# Side-chain requirements for an antibody against an ArnR1-like winged helix protein

The target is an ArnR1-like winged helix-turn-helix domain-containing protein from Archaeoglobus sp.: MKAGSLASNPNKSRLMEVLLKGDMKEEELLRKIRLPQKTVESLLGELLSEGFVTLSGNVYRITEDGKKALKSLKEDAGGKRR

The starting binder is an antibody Fv: VH: QVQLQESGPGLVKPSETLSLTCTVSGGSINLDDYSWGWIRQPPGKGLEWIGSIFDSGSTYYNPSLKSRVTISVDTSKNQFSLKMNSMTAADTAVYYCARGGGFLLLSSGFKLYFWFEYWGQGTLVTVSS VL: QSALTQPPSVSGAPGQRVAISCTGSSANIGKGNLVHWYQQLPRTAPKLLIYGNKVRPSGVPDRFSGSQSGTSASLVITGLQPEDEADYFCQSVDSNLKSAVFGTGTKVTVL

This is the structural model for those sequences.
């Protein structure tokens, strides 16, 4: 589980949390997250390479590995779960 | 499901121009969501990317072929095409059309990445006198 | 010709594990340059097997997995089956050439 990449860049986990609420194209993701387009695209490329998201038809989707990594990050940070 | 089918001549004489068409069915050519490209494979050998067309109509070509290749789209016919000038025996290959996923990012600081999701069945083009 | 380097062949018995390497350079593997893999069964078109280093499209069995480290990538097939006998190609984008580049290809033989 590669949750350490998420811990070192909070914008990655923030992108993944947005995608957890729904699959979306880059355009909608850009409207929901206040970051420059180049930054969002770089982060999405990293998440794709880590296997935390998929991309088809310009629609980004969080993977099961991504969900596990995000859950692991929250467990490490808080020591408790909801 | 999207399907791709190559069509064109199977035999081309040296120095002539190859023209191939890829007809897309089961979906539309959508440059906003996908790229569309050509790849070739000489018999018994590996794959070589020829070029692709991306959003806004931007085209990118294999540098070794760029001087003699043109790719174009006709969205009204749901087709895209390859034109390759000055054919030689070294150009004998199976030619594939393909739909590409991923992005070609031209902005400063972004990497180019794309892959080929669906392929046509291929068409053999032989260059022979 | 720009190409990623692959071993020409690998072999294994049914049920075994095989690995196929794909070696490039800093211009085409790593640092945001992702690796994709294709299976080409005899006399057929290539089929996308892995994209984005490790993502399997729908319908690809989980016995296929990909990874990337440094300027190299690897495709691993576990539980090798007779139908896995095919040619396998890696592919990336070379950021200097703005060009898709394919590996030299690896024939997998099932013994």
């Amino acid at each position: 589980m590669k949750a350490g990449s998420l811990a070192s860049n909070p914008n990655k986990s923030r992108l993944m949390e947005v995608l957890l609420k729904g699959d979306m194209k880059e355009e909608e993701l850009l409207r929901k997250i206040r970051l420059p387009q180049k930054t969002v695209e770089s982060l999405l490329g990293e998440l794709l390479s880590e296997g935390f998201v998929t991309l088809s038809g310009n629609v980004y989707r969080i993977t099961e590995d991504g969900k596990k990594a995000l859950k692991s990050l929250k467990e490490d940070a808080g020591g408790k779960r909801r | 499901q999207v399907q791709l089918q190559e069509s064109g001549p199977g035999l081309v004489k040296p120095s002539e121009t190859l023209s191939l068409t890829c007809t897309v069915s089961g979906g539309s050519i959508n440059l906003d969501d996908y790229s569309w490209g050509w790849i070739r494979q000489p018999p018994g050998k590996g794959l070589e990317w020829i070029g692709s067309i991306f959003d806004s109509g931007s085209t990118y070509y294999n540098p070794s072929l760029k001087s003699r290749v043109t790719i174009s789209v006709d969205t009204s016919k749901n087709q895209f095409s390859l034109k390759m000038n000055s054919m030689t025996a070294a150009d004998t290959a199976v030619y594939y059309c393909a739909r590409g996923g991923g992005f070609l990012l031209l902005s400063s600081g972004f990497k180019l990445y794309f892959w080929f999701e669906y392929w046509g069945q291929g068409t053999l083009v032989t260059v022979s006198s | 010709q720009s190409a990623l380097t692959q071993p020409p062949s690998v072999s294994g018995a049914p049920g075994q594990r095989v690995a196929i390497s794909c070696t490039g350079s800093s211009a085409n593997i790593g640092k945001g340059n992702l690796v994709h893999w294709y299976q080409q069964l005899p006399r057929t078109a290539p089929k996308l097997l892995i994209y984005g280093n490790k993502v399997r499209p729908s319908g690809v069995p989980d016995r296929f997995s990909g990874s990337q480290s440094g300027t190299s990538a690897s495709l691993v097939i576990t539980g090798l089956q007779p139908e896995d006998e095919a040619d396998y190609f890696c592919q990336s984008v070379d950021s200097n050439l703005k060009s898709a580049v394919f590996g030299t290809g690896t024939k997998v033989t099932v013994l």

Binder residues carry the prefix H: (heavy chain) or L: (light chain), target residues carry none, and numbering is sequential along each chain. The site combines a helical face, bearing K38, E41, L48 and S49, with the strands from V53 to Y60 and their connecting turn, G57 and N58. Initially, H:W115 lies against L48 and L55, L:Y51 hydrogen-bonds to the L55 backbone, and H:D33 forms a salt bridge with K25.

All structures and binding effects here are computed rather than measured, and may be mistaken.

## 1. H:S108Y

The change H:S108Y, in CDR-H3, is predicted to be beneficial. Serine has no persistent target contact, whereas the longer tyrosine just reaches K38; meanwhile, L:K54 loses its contact with G51. So marginal a gain hardly explains the result, but this candidate becomes the working design.

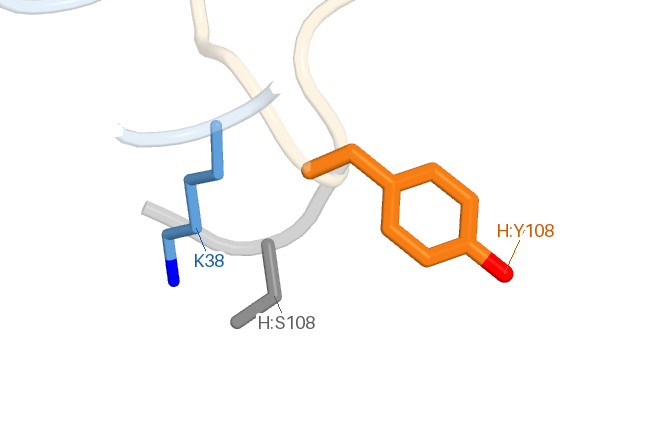
H:S108Y beside K38, with the old side chain gray, the new one orange and the target's residues blue. These views use one predicted model apiece and draw its polar contacts as dashes; the text follows the consensus of the predictions, so the two can differ.

## 2. H:W115R

With H:W115R, predicted affinity is much lower. Tryptophan rests against L48 and L55, while the arginine candidate cannot be placed reliably on the target. A flexible, charged side chain is probably a poor substitute for a broad ring over these leucines.

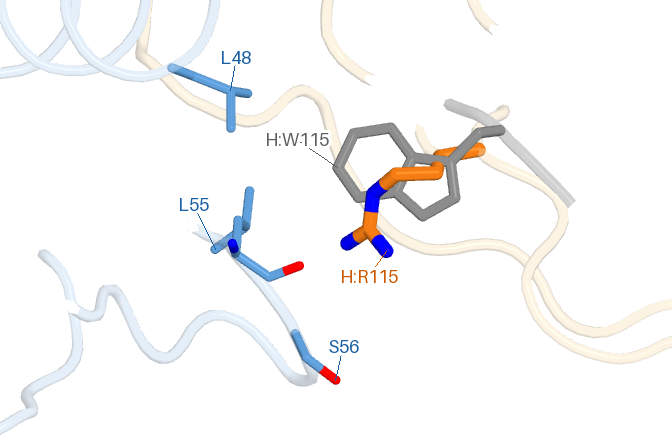
H:W115R overlaid on the earlier pose, with L48, L55 and S56.

## 3. H:L105T, H:Y108S, H:G109R and L:L34F

Combining H:L105T, H:Y108S, H:G109R and L:L34F gives a far poorer predicted binder. In the working design, H:L105 has no stable contact, H:Y108 and H:G109 graze K38 and E41 respectively, and L:L34 sits against L48 and S49. The candidate has no dependable binding mode. Added bulk might crowd the helix, but no single change can be blamed.

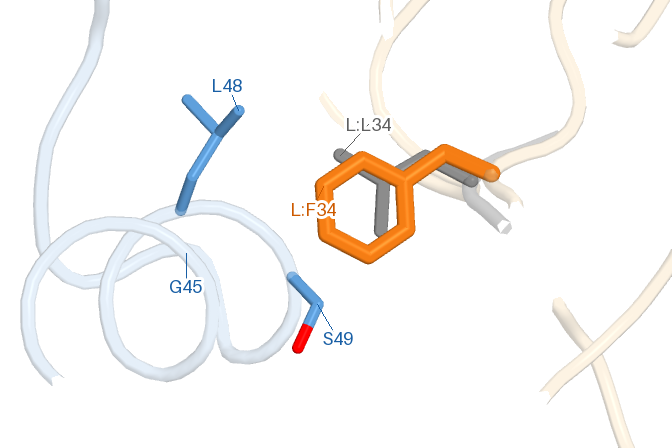
L:L34F with G45, L48 and S49.

## 4. H:Y34M, H:R99T, L:Y51T and L:K54Y

For H:Y34M, H:R99T, L:Y51T and L:K54Y together, the predicted effect is strongly negative. Beforehand, H:Y34 touches G57, L:Y51 bonds to the L55 backbone, and L:K54 lies against E50 near the like-charged K2; H:R99 has no regular target partner. The new arrangement is uncertain, but any relief of charge repulsion is apparently outweighed.

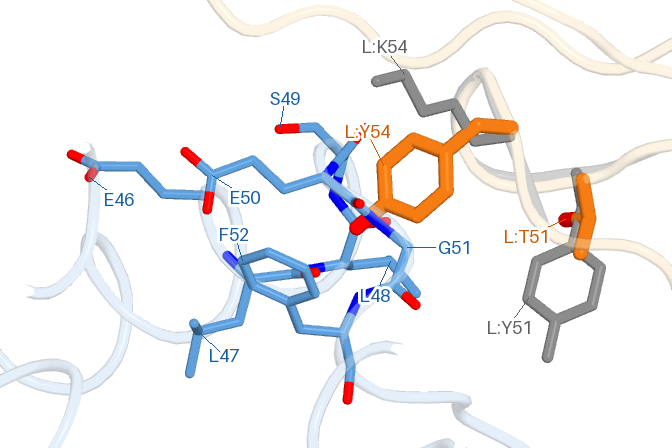
L:K54Y and L:Y51T overlaid on the earlier pose, with target residues E46 to F52.

## 5. L:V55P

L:V55P, in CDR-L2, is predicted to stabilize the complex. Valine contacts T54, whereas proline meets L48. Nearby, L:Y51 gains packing against L55 and L:N53 a hydrogen bond to S49, although L:L34 parts from S49. Proline's nonpolar ring suits a leucine neighbor, and its rigidity may help position the loop. The change is carried forward.

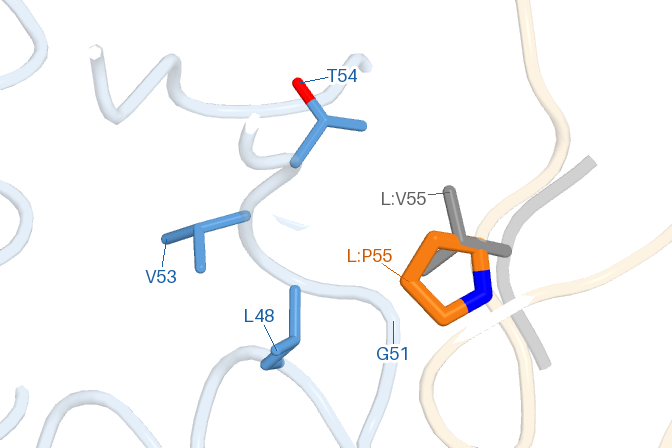
L:V55P with L48, G51, V53 and T54.

## 6. L:Y51R

The framework change L:Y51R is predicted to be highly deleterious. Tyrosine both leans on L55 and hydrogen-bonds to its backbone; with arginine, no credible complex emerges. In these surroundings, arginine presumably cannot reproduce that geometry.

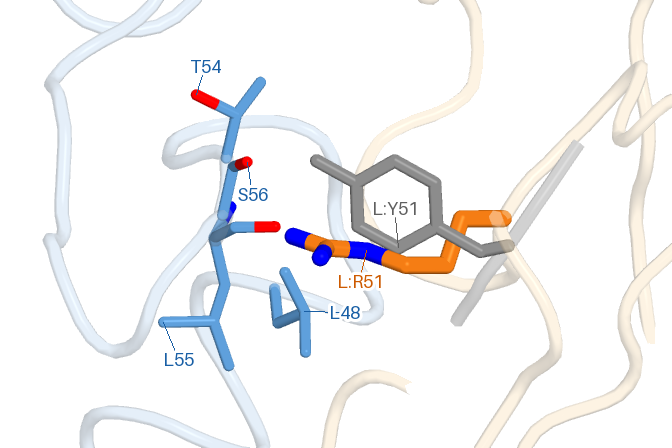
L:Y51R overlaid on the earlier pose, with L48, T54, L55 and S56.

## 7. H:D33I

H:D33I, in CDR-H1, makes a much poorer predicted binder. Aspartate pairs with K25 and touches G57 and N58. Isoleucine instead lies against V59, with a main-chain hydrogen bond to N58, and the antibody shifts. H:D32 takes over the K25 salt bridge and H:G102 bonds to G57, but H:Y113 loses L48, L:N53 loses S49 and L:K54 loses E50. These losses may outweigh the gains at the turn.

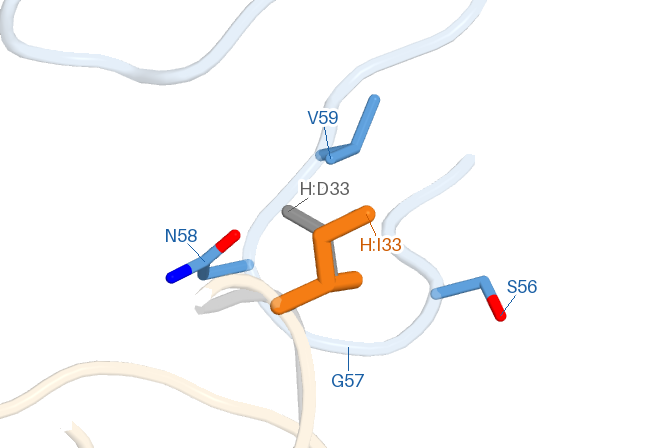
H:D33I with S56, G57, N58 and V59, the old binder overlaid on the new pose.

## 8. L:Y51F

Predicted affinity is far lower after L:Y51F. Phenylalanine retains the ring that lies against L55 but lacks the hydroxyl, and the candidate finds no well-defined placement. This suggests that the working design depends on the hydrogen bond to the L55 backbone.

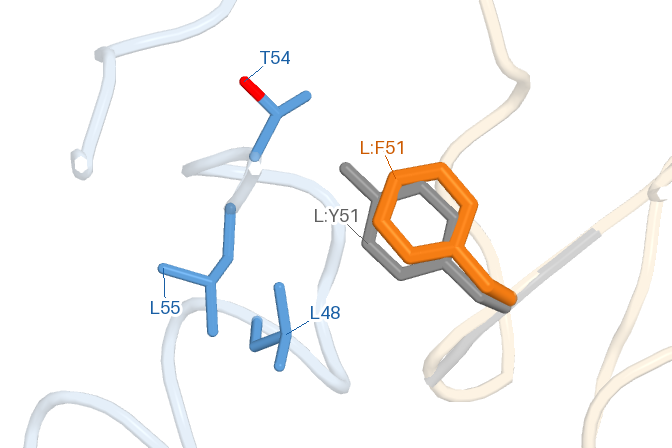
L:Y51F overlaid on the earlier pose, with L48, T54 and L55.

## 9. L:Y51T

On its own, L:Y51T is predicted to destabilize the complex severely. No reliable structure results. Threonine has a hydroxyl, but is probably too short to replace tyrosine's bond and packing at L55. The working design remains candidate 5.

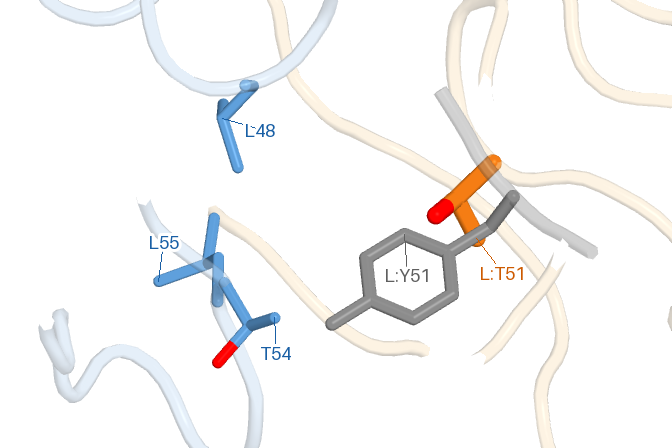
L:Y51T with L48, T54 and L55.

## 10. H:D33I, H:G101S, H:L105K and L:Y51R

When H:D33I, H:G101S, H:L105K and L:Y51R are made together, the predicted effect is positive. H:I33 again exchanges the aspartate's contacts for V59 and the N58 backbone. H:S101 touches G57 and hydrogen-bonds to its backbone, where glycine has no lasting contact. L:R51 trades tyrosine's hold on L55 for packing and a hydrogen bond at T54. Neither H:L105 nor H:K105 engages the target consistently.

Elsewhere, H:D32 gains a hydrogen bond to K25 and H:Y34 to S56, while L:K54 leaves E50 and L:P55 leaves L48. Two changes predicted to be very deleterious alone are thus accommodated in combination. A closer fit at the turn may allow a different light-chain arrangement, although no change can be credited separately. All four enter the working design.

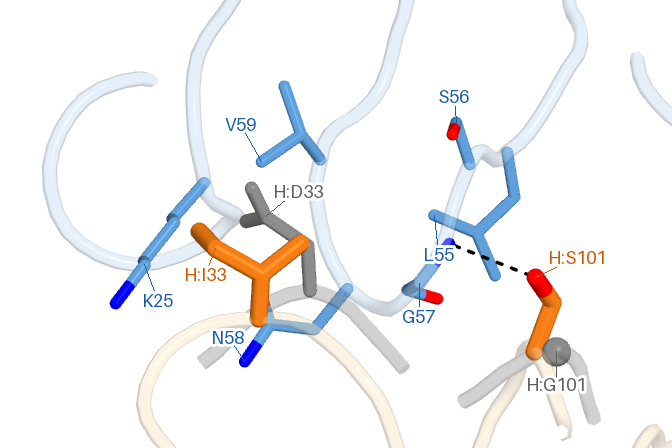
H:D33I and H:G101S with K25 and L55 to V59, the old binder overlaid on the new pose.

## 11. H:S101K, H:F110Y, H:W115L and L:L34I

The candidate carrying H:S101K, H:F110Y, H:W115L and L:L34I has much lower predicted affinity. Every replaced residue touches the target: H:S101 at G57, H:F110 at K38, E41 and S42, H:W115 at L55, and L:L34 at L48. The new contacts cannot be assigned with confidence. Crowding at the turn and reduced cover of L55 are both plausible causes.

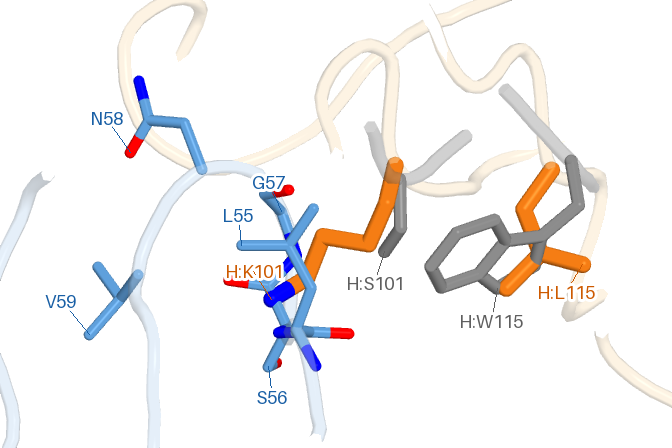
H:S101K and H:W115L overlaid on the earlier pose, with L55 to V59.

## 12. H:F110I

H:F110I is predicted to be about neutral. Isoleucine meets K38, E41 and S42 just as phenylalanine does, suggesting that nonpolar bulk suffices without an aromatic ring. The working design keeps phenylalanine.

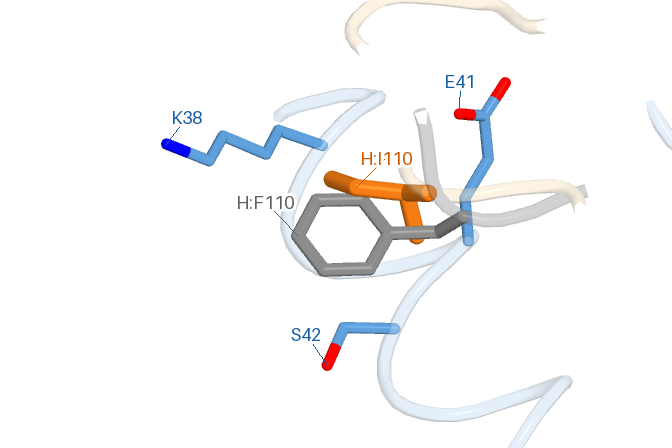
H:F110I with K38, E41 and S42.

## 13. L:G32S

L:G32S, in CDR-L1, yields a better predicted binder. Neither glycine nor serine keeps contact with the target, but a backbone hydrogen bond appears between L:G52 and S49. The effect may be indirect, through reduced loop flexibility, though the contacts do not establish this. The serine is retained.

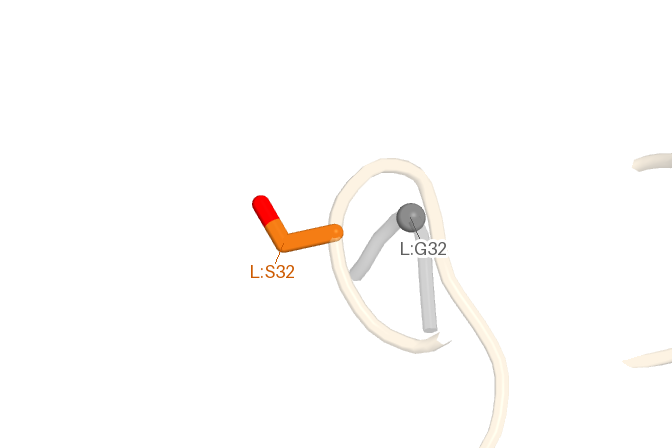
L:G32S, with no target residue near enough to draw.

## 14. H:S101L

The predicted effect of H:S101L is sharply negative. Serine hydrogen-bonds to the G57 backbone, whereas the leucine candidate has no convincing bound orientation. Leucine's side chain cannot make that bond and is probably too bulky beside the turn.

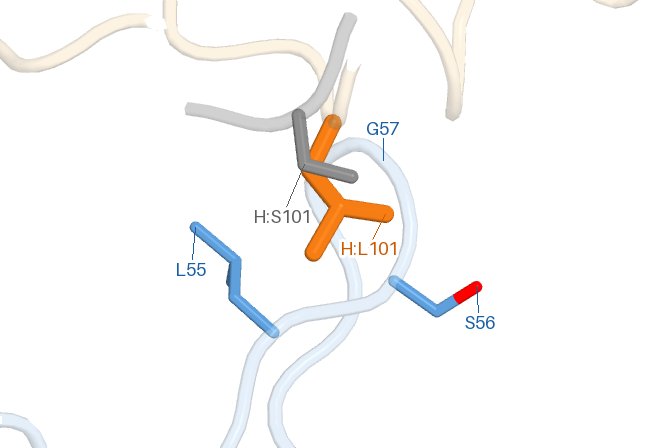
H:S101L overlaid on the earlier pose, with L55, S56 and G57.

## 15. H:S101Q

H:S101Q is predicted to destabilize the complex greatly. Glutamine preserves the bond to the G57 backbone and rests against S56. However, H:I33 slips from V59 onto G57 and N58, losing its main-chain hydrogen bond, and H:Y34 loses its bond to S56. Polarity alone seems insufficient, as the longer side chain appears to displace its neighbors.

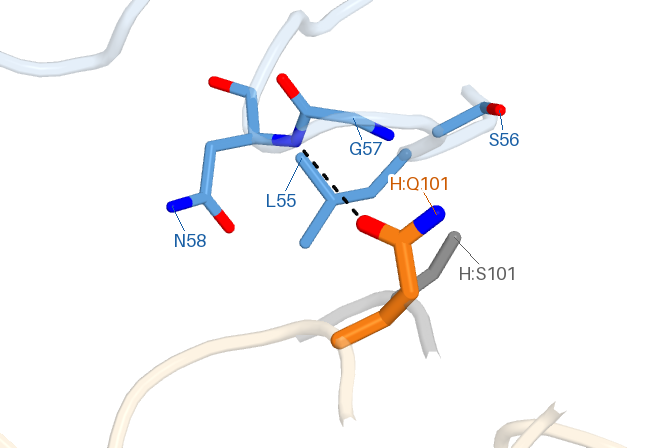
H:S101Q with L55, S56, G57 and N58.

## 16. L:N53K

L:N53K, in CDR-L2, is predicted to be strongly deleterious. Asparagine hydrogen-bonds to S49; with lysine, the antibody's position is unresolved. A long, charged side chain probably cannot match the short amide's geometry.

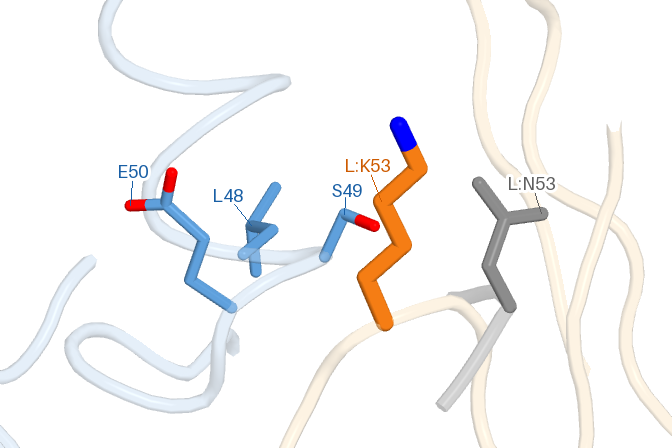
L:N53K overlaid on the earlier pose, with L48, S49 and E50.

## The final design and the target's preferences

Candidate 13 is the best overall and a far better predicted binder than the starting antibody. It carries H:D33I, H:G101S, H:L105K, H:S108Y, L:G32S, L:Y51R and L:V55P.

Its sequence is: VH: QVQLQESGPGLVKPSETLSLTCTVSGGSINLDIYSWGWIRQPPGKGLEWIGSIFDSGSTYYNPSLKSRVTISVDTSKNQFSLKMNSMTAADTAVYYCARGSGFLKLSYGFKLYFWFEYWGQGTLVTVSS VL: QSALTQPPSVSGAPGQRVAISCTGSSANIGKSNLVHWYQQLPRTAPKLLIRGNKPRPSGVPDRFSGSQSGTSASLVITGLQPEDEADYFCQSVDSNLKSAVFGTGTKVTVL

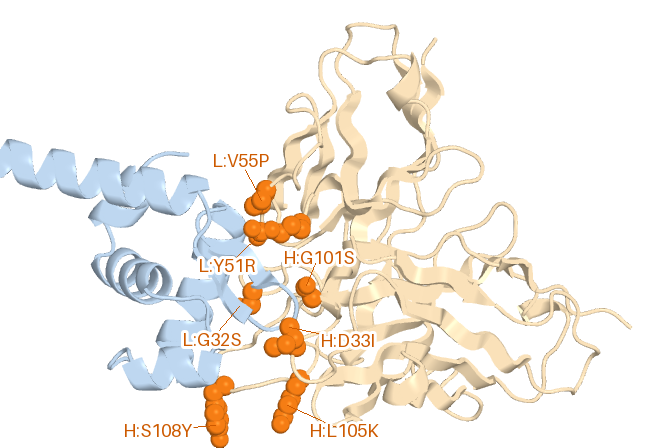
The whole final complex, with the target pale blue, the binder pale orange and side chains that differ from the start as orange spheres.

The predictions favor a binder that covers L48 and L55 with large aromatic side chains, here H:Y113 and H:W115, and surrounds them with hydrogen bonds. At the turn, they favor a small, polar H:S101 against G57, together with H:Y34 at S56, nonpolar H:I33 at V59 and acidic H:D32 at K25. Around S49, they favor the short amide of L:N53 and the rigid L:P55. Near K38, H:Y108 is preferred to serine, and either H:F110 or H:I110 serves.

Light-chain position 51 appears to need a hydrogen-bond donor long enough to reach the strand: tyrosine in the earlier arrangement, or arginine in the final one, where it bonds to T54 and the L48 and V53 backbones. The predictions disfavor large side chains in place of H:S101, arginine in place of H:W115, lysine in place of L:N53, and introducing H:D33I or L:Y51R without the accompanying changes.